Side-chain swaps in an antibody Fv modelled against an Oscillatoriales STAS domain-containing protein

The target was a STAS domain-containing protein from Oscillatoriales, possibly a single domain of it: MALLIRPSNDFNKKNSSLLQKKLQKILATRSEHCCVVDLASLNSINNYGLMTLFALRRIAKKNDCNLYLINLNDSVKYCLELTGLDQIFEVKQKSRQTHLNSEILCH

The starting Fv, numbered sequentially along each chain, was: VH: QVQLQQSGPELVRPGASVKMSCKASGYIVADLETHWVKQRPGQALEWIGMIDAGQGKITLNQKFRGKATLNVDKSSNTAYMQLSSLTSEDSAVYYCARFNNALDYWGQGTTLTVSS VL: DIQMTQSPASLSASVGETVTITCRASENIRFDLTWYQQKQGKSPQLLVYNSFLLGEGVPSRFSGSGSGTQFSLKINSLQPEDFGGYFCQHDYRSPWTFGGGTKLEVK

Predicted complex (target, then binder):
Amino acid sequence: MALLIRPSNDFNKKNSSLLQKKLQKILATRSEHCCVVDLASLNSINNYGLMTLFALRRIAKKNDCNLYLINLNDSVKYCLELTGLDQIFEVKQKSRQTHLNSEILCH
Amino acid sequence: QVQLQQSGPELVRPGASVKMSCKASGYIVADLETHWVKQRPGQALEWIGMIDAGQGKITLNQKFRGKATLNVDKSSNTAYMQLSSLTSEDSAVYYCARFNNALDYWGQGTTLTVSS
Amino acid sequence: DIQMTQSPASLSASVGETVTITCRASENIRFDLTWYQQKQGKSPQLLVYNSFLLGEGVPSRFSGSGSGTQFSLKINSLQPEDFGGYFCQHDYRSPWTFGGGTKLEVK
Repeated sequence: MALLIRPSNDFNKKNSSLLQKKLQKILATRSEHCCVVDLASLNSINNYGLMTLFALRRIAKKNDCNLYLINLNDSVKYCLELTGLDQIFEVKQKSRQTHLNSEILCH
Repeated sequence: QVQLQQSGPELVRPGASVKMSCKASGYIVADLETHWVKQRPGQALEWIGMIDAGQGKITLNQKFRGKATLNVDKSSNTAYMQLSSLTSEDSAVYYCARFNNALDYWGQGTTLTVSS
Repeated sequence: DIQMTQSPASLSASVGETVTITCRASENIRFDLTWYQQKQGKSPQLLVYNSFLLGEGVPSRFSGSGSGTQFSLKINSLQPEDFGGYFCQHDYRSPWTFGGGTKLEVK
């Protein structure tokens, strides 16, 4: 099954650091092959957000876990395309039945 | 404040071993990777490897396998590097640095001189 | 190993000038490029990571750009404290490697 990460707000220095620590601890004790970052709560993506995505990608890669992004609004998607970062982050379609639980099936 | 305090200069003979320390303050050393870097005059810096004591992971540059050994003592919040079978090619300044999105804090360096 | 080629090896400039230093990777390293400053006899200091993100407390006159194999560090309006050594480094895969450095000297 996939590990789901769902930030509740735009990224800042504090919540980015906490999220990175949390992911490091989870992956140190679990053998997840799929990690999904749900960006539904982001209005836009700032430099802390970009730094956070890079850091999460690095943590996932170190633990042989694939990182995917879901629920990008048009503003965030455009920012990734403008910077060329859409070429290094994989975006997946979200299931319409996401109310069931926080798990995302990796197929 | 984040600081990495390295042990003092070493003067040793060829064939010996040396153990250098890197004491972290302002953060828990096992929470982040500690990296080691070699610097010789007139040459590019060389990455030796890293240790992530929290995950129990060590990665070494293949060039330094059998030469360098990395450890962390969590109780003293200190990282260590041992260099074995020393030659004049090992004479350099050695840095420790922590990884937090990049090597953001570096120790002051430990000068190693290997002389016959 | 990924080779990092830095240019120029040395550069003379005056306070107030704008300078650009480049770094070329022998393989595509995406955005995994970091810039450091090192003054003579001192340890390195972080300037820019992930090609374009400024380190904590780094003045905004520093900026980085590039992706793939070509990267640049730009210093607008040089200050007296900016003279010294600069080098790039990749963290794309093991082993991490460094550029040969650029010495920025006062004219």

All complex structures were predicted, and all effects on binding were computed from them rather than measured.

The first variant carried heavy-chain Q55L in CDR-H2, where Gln55 had only grazed target Gln24, Ala28, Lys62 and Asn63. Predicted affinity after Q55L stood far below that of the running best, the starting Fv. The complex could not be placed reliably, so no new contacts could be read. These surroundings were mostly polar and may have suited an amide better than a leucine side chain, which cannot form hydrogen bonds.

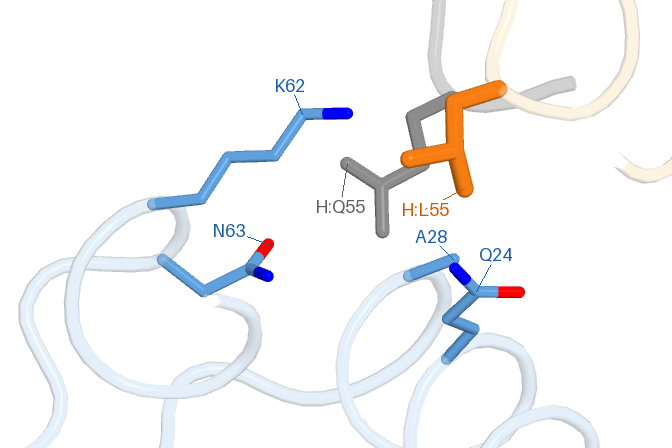
Heavy-chain Q55L near target Gln24, Ala28, Lys62 and Asn63, with the old side chain in gray, the new one in orange and target residues in blue. Only one of the repeated predictions is pictured each time, with dashes for its possible hydrogen bonds; the text follows the consensus of the predictions, so the two can differ.

The next variant paired heavy-chain N101S with light-chain F31I. Asn101, in CDR-H3, had rested against target Met51, while Phe31, in CDR-L1, had covered target Phe54, Gly84, Leu85 and Ile88. Against the running best, this variant lost heavily on predicted affinity. No dependable binding geometry emerged. Isoleucine may have covered the hydrophobic patch less well than a flat aromatic ring, but the two swaps could not be judged separately.

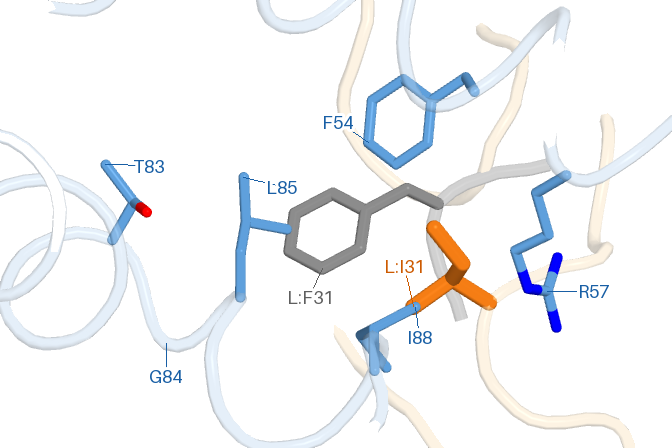
Light-chain F31I with target Phe54, Gly84, Leu85 and Ile88.

Light-chain Y92F removed a hydroxyl from CDR-L3, where Tyr92 had hydrogen-bonded through its backbone to target Lys61. Per the model, Y92F probably impaired recognition of the target. The position of the Fv became uncertain. Since phenylalanine has the same backbone, the known contact did not explain the result.

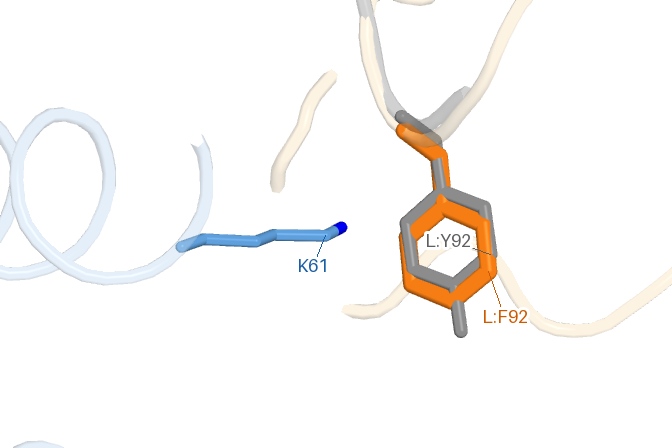
Light-chain Y92F beside target Lys61.

Heavy-chain G54I and F99Y were introduced together. Gly54, in CDR-H2, had made no consistent contact with the target, and Phe99, in CDR-H3, had lain against target Arg58. In this binder, the pair was a large improvement for predicted binding, and the variant became the running best. Ile54 packed against target Gln24 and Lys25, while Tyr99 kept its ring on Arg58. Isoleucine plausibly filled empty space along the aliphatic stems of those polar side chains, and tyrosine added a hydroxyl able to hydrogen-bond. Neither swap was tested alone, so the gain belonged to the pair.

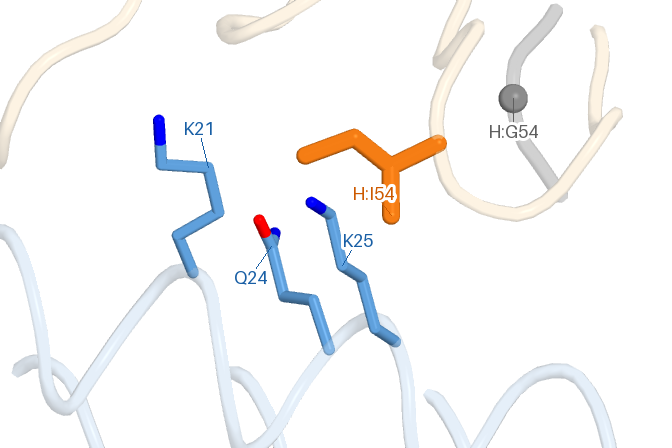
Heavy-chain G54I with target Lys21, Gln24 and Lys25.

On this new background, heavy-chain N101Y enlarged the asparagine that touched target Met51. Computed affinity after N101Y fell below that of the running best. Tyr101 still reached Met51, but light-chain Leu53 no longer did. The bulky ring may have disturbed the fit of the two chains around that methionine.

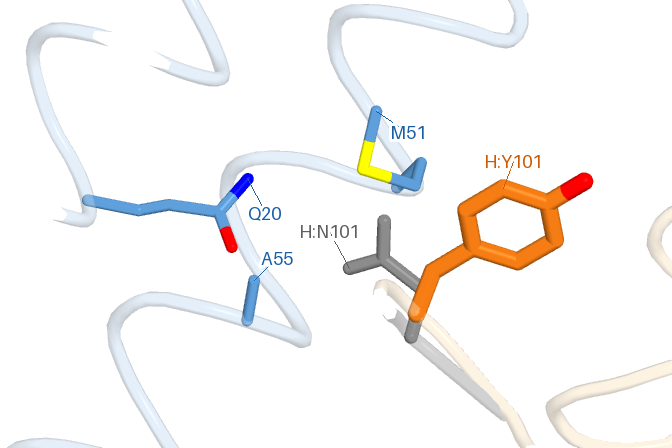
Heavy-chain N101Y among target Gln20, Met51 and Ala55.

Light-chain R30Q changed a CDR-L1 arginine that had packed against target Ile88 while lying close to the equally positive target Arg57. Against the running best, the R30Q variant won on predicted affinity, and it was carried forward with heavy-chain G54I and F99Y. Gln30 preserved the Ile88 contact and formed a hydrogen bond with Arg57. Relief of charge repulsion, without loss of packing, was the likely reason.

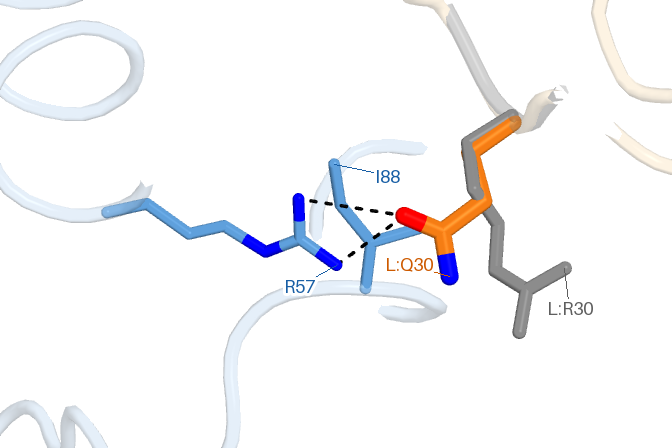
Light-chain R30Q with target Arg57 and Ile88.

Heavy-chain Q55K was then combined with heavy-chain N101L. In the running best, Gln55 hydrogen-bonded to target Asn63 and the backbone of target Gln24 and leaned on target Ala28, while Asn101 touched target Met51. Per the model, the pair probably caused a severe loss of target recognition. Lys55 retained only the Asn63 bond, Leu101 met Met51 and target Ala55, and the Fv shifted on the target. Light-chain Asp91 gained a salt bridge to target Arg58, but heavy-chain Asp31 and Glu33 lost theirs to target Lys21 and Arg58, and heavy-chain Ile54 left Gln24. Like leucine earlier, lysine could not both donate and accept hydrogen bonds as the position 55 amide could. That may have mattered, although N101L could also have contributed.

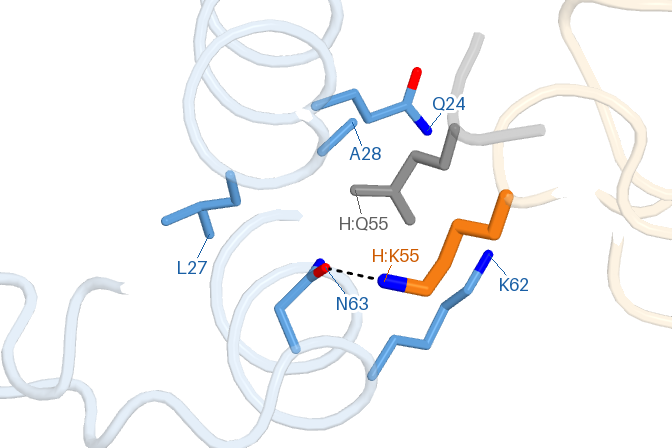
Heavy-chain Q55K with target Gln24, Ala28, Lys62 and Asn63.

Another variant joined heavy-chain Y99S to light-chain F52L. Tyr99 had both packed against and hydrogen-bonded to target Arg58, and Phe52, in CDR-L2, had sat on target Leu50, Phe54 and Leu85. Together, the swaps were a major setback for predicted binding. Ser99 made no lasting contact, and Leu52 merely brushed target Thr83. Arg58 again exchanged its salt bridge with heavy-chain Glu33 for one with light-chain Asp91. Removing the rings probably weakened packing at both sites, in proportions this variant could not resolve.

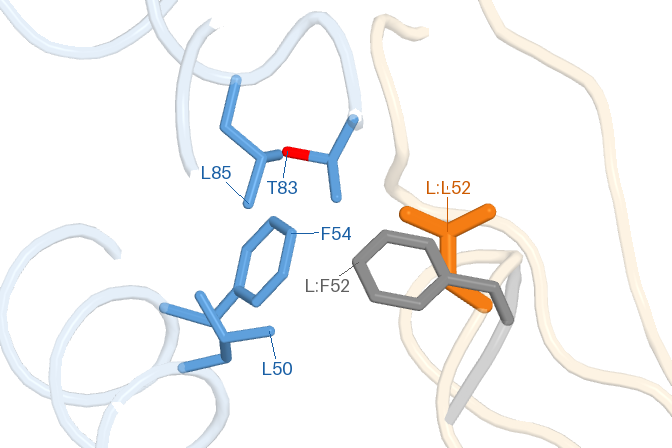
Light-chain F52L with target Leu50, Phe54, Thr83 and Leu85.

Light-chain F52N, made alone, put a small amide in place of the ring on target Leu50, Phe54 and Leu85. Modelled affinity after F52N stood below that of the running best. Asn52 did not hold contact with the target, light-chain Leu53 lost its packing on target Asn47, and light-chain Glu56 lost its packing on target Lys13. The hydrophobic patch appeared to need a large nonpolar partner, which may also have steadied the rest of CDR-L2.

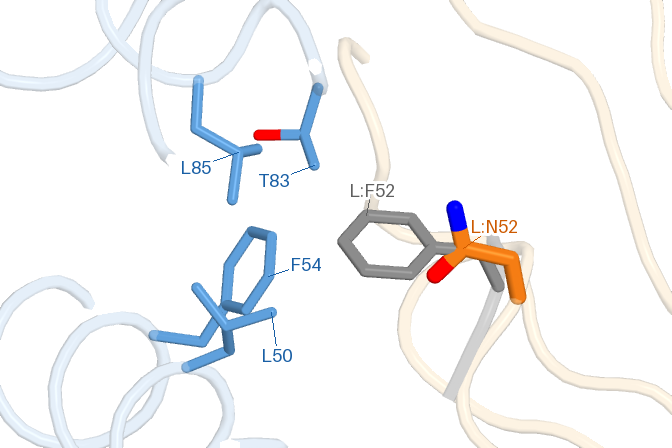
Light-chain F52N with target Leu50, Phe54, Thr83 and Leu85.

Heavy-chain D52K reversed the charge of a CDR-H2 aspartate that had formed a salt bridge with target Lys62. Against the running best, the D52K variant lost by a wide margin on predicted affinity. Lys52 hydrogen-bonded to target Gln24 instead. Heavy-chain Ile54 came away from Gln24 and target Lys25, and the bridge between heavy-chain Asp31 and target Lys21 broke. Turning attraction into repulsion on this basic surface probably unsettled the neighboring contacts too.

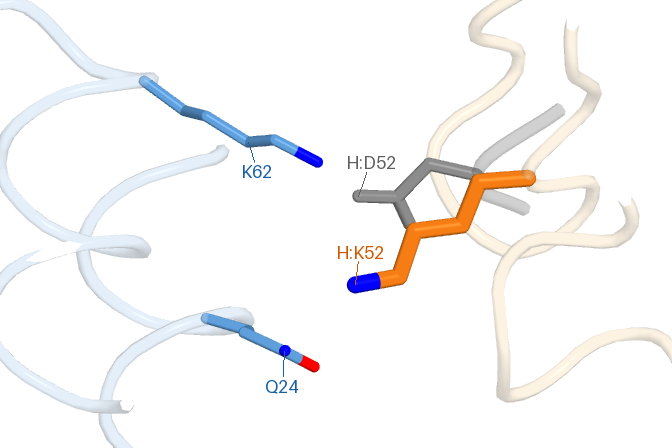
Heavy-chain D52K with target Gln24 and Lys62.

Light-chain F52V and L53G shortened adjacent CDR-L2 residues. Phe52 had contacted target Leu50, Phe54 and Leu85, and Leu53 had contacted target Asn47, Leu50, Met51 and Phe54. Per the model, these swaps probably impaired recognition of the target greatly. Val52 reached only Leu85, and Gly53 had no stable contact. Light-chain Phe31 lost Phe54, while light-chain Tyr49 and heavy-chain Asn101 stopped packing on Met51. New contacts elsewhere, including a salt bridge from light-chain Asp32 to target Lys61, did not compensate. The pair seemed to leave much of the hydrophobic patch uncovered.

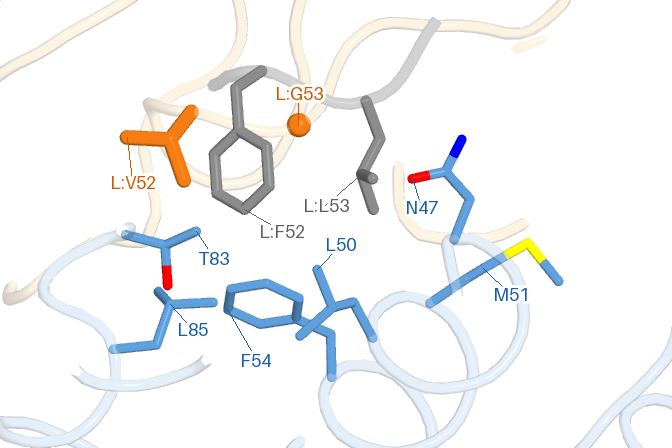
Light-chain F52V and L53G with target Asn47, Leu50, Met51, Phe54 and Leu85.

Heavy-chain Y99Q and light-chain F52M exchanged rings for flexible side chains, replacing the tyrosine on target Arg58 and the phenylalanine on target Leu50, Phe54 and Leu85. Introduced into this binder, they were a setback for predicted binding. Gln99 packed on Arg58 without the hydrogen bond, and Met52 kept Phe54 and Leu85 but missed Leu50. Light-chain Leu53 and Glu56 again lost packing on target Asn47 and Lys13. Long side chains apparently substituted only in part for the rings, though either swap could have driven the loss.

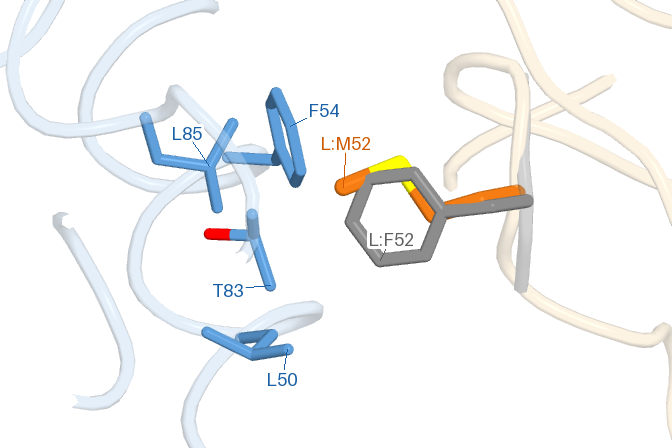
Light-chain F52M with target Leu50, Phe54, Thr83 and Leu85.

Light-chain Q30E placed an acid where glutamine had hydrogen-bonded to target Arg57 and touched target Ile88. Predicted affinity after Q30E stood about level with that of the running best, which was retained. Glu30 formed a salt bridge with Arg57 and kept the Ile88 contact. Together with R30Q, this suggested that removing the positive charge mattered more than adding a negative one, perhaps because the cost of desolvating a carboxylate offset the bridge.

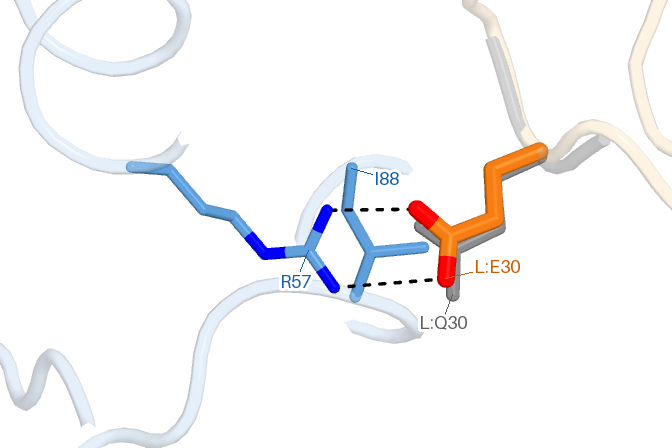
Light-chain Q30E with target Arg57 and Ile88.

Light-chain Y49M altered a framework tyrosine that had rested on target Met51. Against the running best, the Y49M variant roughly tied on computed affinity and was not carried forward. Met49 maintained that contact. Heavy-chain Asn101 gained a hydrogen bond to the Met51 backbone and light-chain Phe52 reached target Thr83, while light-chain Glu56 lost packing on target Lys13. Nonpolar contact seemed sufficient at this position, with no need for a ring.

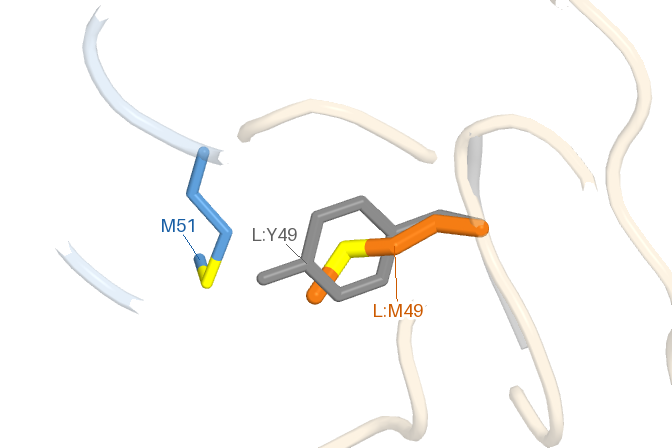
Light-chain Y49M beside target Met51.

Light-chain N50K lengthened a CDR-L2 asparagine that had packed against target Phe54. Per the model, N50K probably left recognition of the target about intact, and the running best stayed unchanged. Lys50 also packed on Phe54, although the backbone hydrogen bond from light-chain Tyr92 to target Lys61 disappeared. The aliphatic part of lysine presumably served as well as asparagine against the ring.

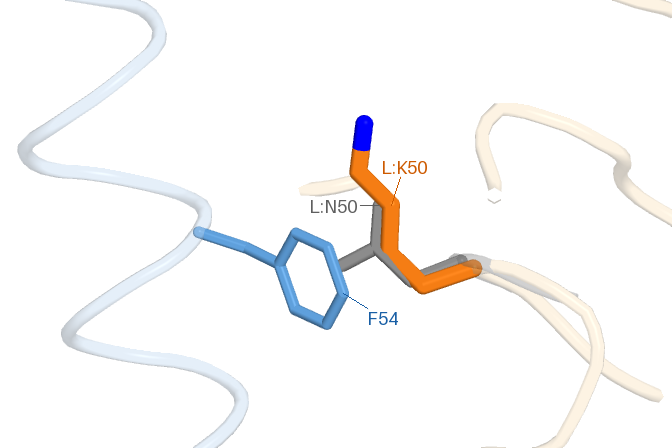
Light-chain N50K beside target Phe54.

Heavy-chain E33S removed a CDR-H1 carboxylate that had formed salt bridges with target Arg58 and Lys62. In this binder, E33S was a setback for predicted binding. Ser33 made no persistent target contact, and light-chain Glu56 lost packing on target Lys13. Light-chain Asp91 engaged Arg58 through a salt bridge, packing and a backbone hydrogen bond, but this apparently could not replace an acid positioned to serve both basic residues.

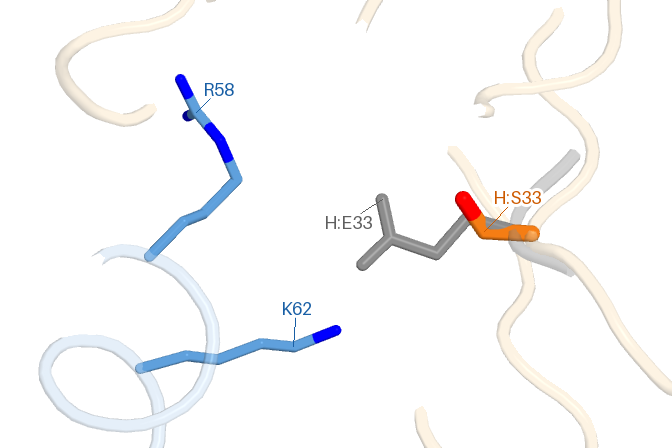
Heavy-chain E33S with target Arg58 and Lys62.

The best design overall carried heavy-chain G54I and F99Y with light-chain R30Q. Its interface was modelled with confidence, and its predicted binding was far better than that of the starting Fv. Its sequence was: VH: QVQLQQSGPELVRPGASVKMSCKASGYIVADLETHWVKQRPGQALEWIGMIDAIQGKITLNQKFRGKATLNVDKSSNTAYMQLSSLTSEDSAVYYCARYNNALDYWGQGTTLTVSS VL: DIQMTQSPASLSASVGETVTITCRASENIQFDLTWYQQKQGKSPQLLVYNSFLLGEGVPSRFSGSGSGTQFSLKINSLQPEDFGGYFCQHDYRSPWTFGGGTKLEVK

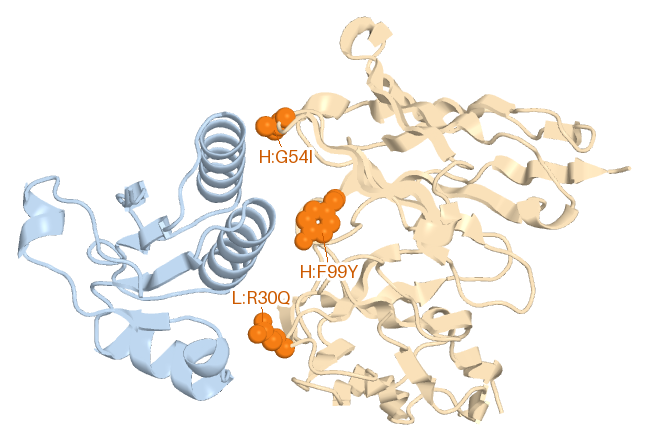
The whole final complex, with the target in pale blue, the binder in pale orange and side chains that differ from the start as orange spheres.

The predictions favored a binder that met this target's basic residues with acids and its hydrophobic patch with large nonpolar side chains. On the heavy chain, that meant Glu33 and Asp52 facing target Arg58 and Lys62, with Asp31 paired to target Lys21. Ile54 against target Gln24 and Lys25 and Tyr99 against Arg58 were favored jointly, and no tested replacement matched the amides of Gln55 or Asn101. On the light chain, Phe31, Phe52 and Leu53 covered the patch formed by target Leu50, Met51, Phe54, Leu85 and Ile88, with the most direct support for Phe52. Light-chain position 30 did best with glutamine or glutamate beside target Arg57, position 92 preferred tyrosine to phenylalanine, and positions 49 and 50 tolerated methionine and lysine, respectively. The predictions disfavored positive charge at heavy-chain 52 or light-chain 30, loss of the acid at heavy-chain 33, a bulky ring at heavy-chain 101, and smaller side chains over the hydrophobic patch.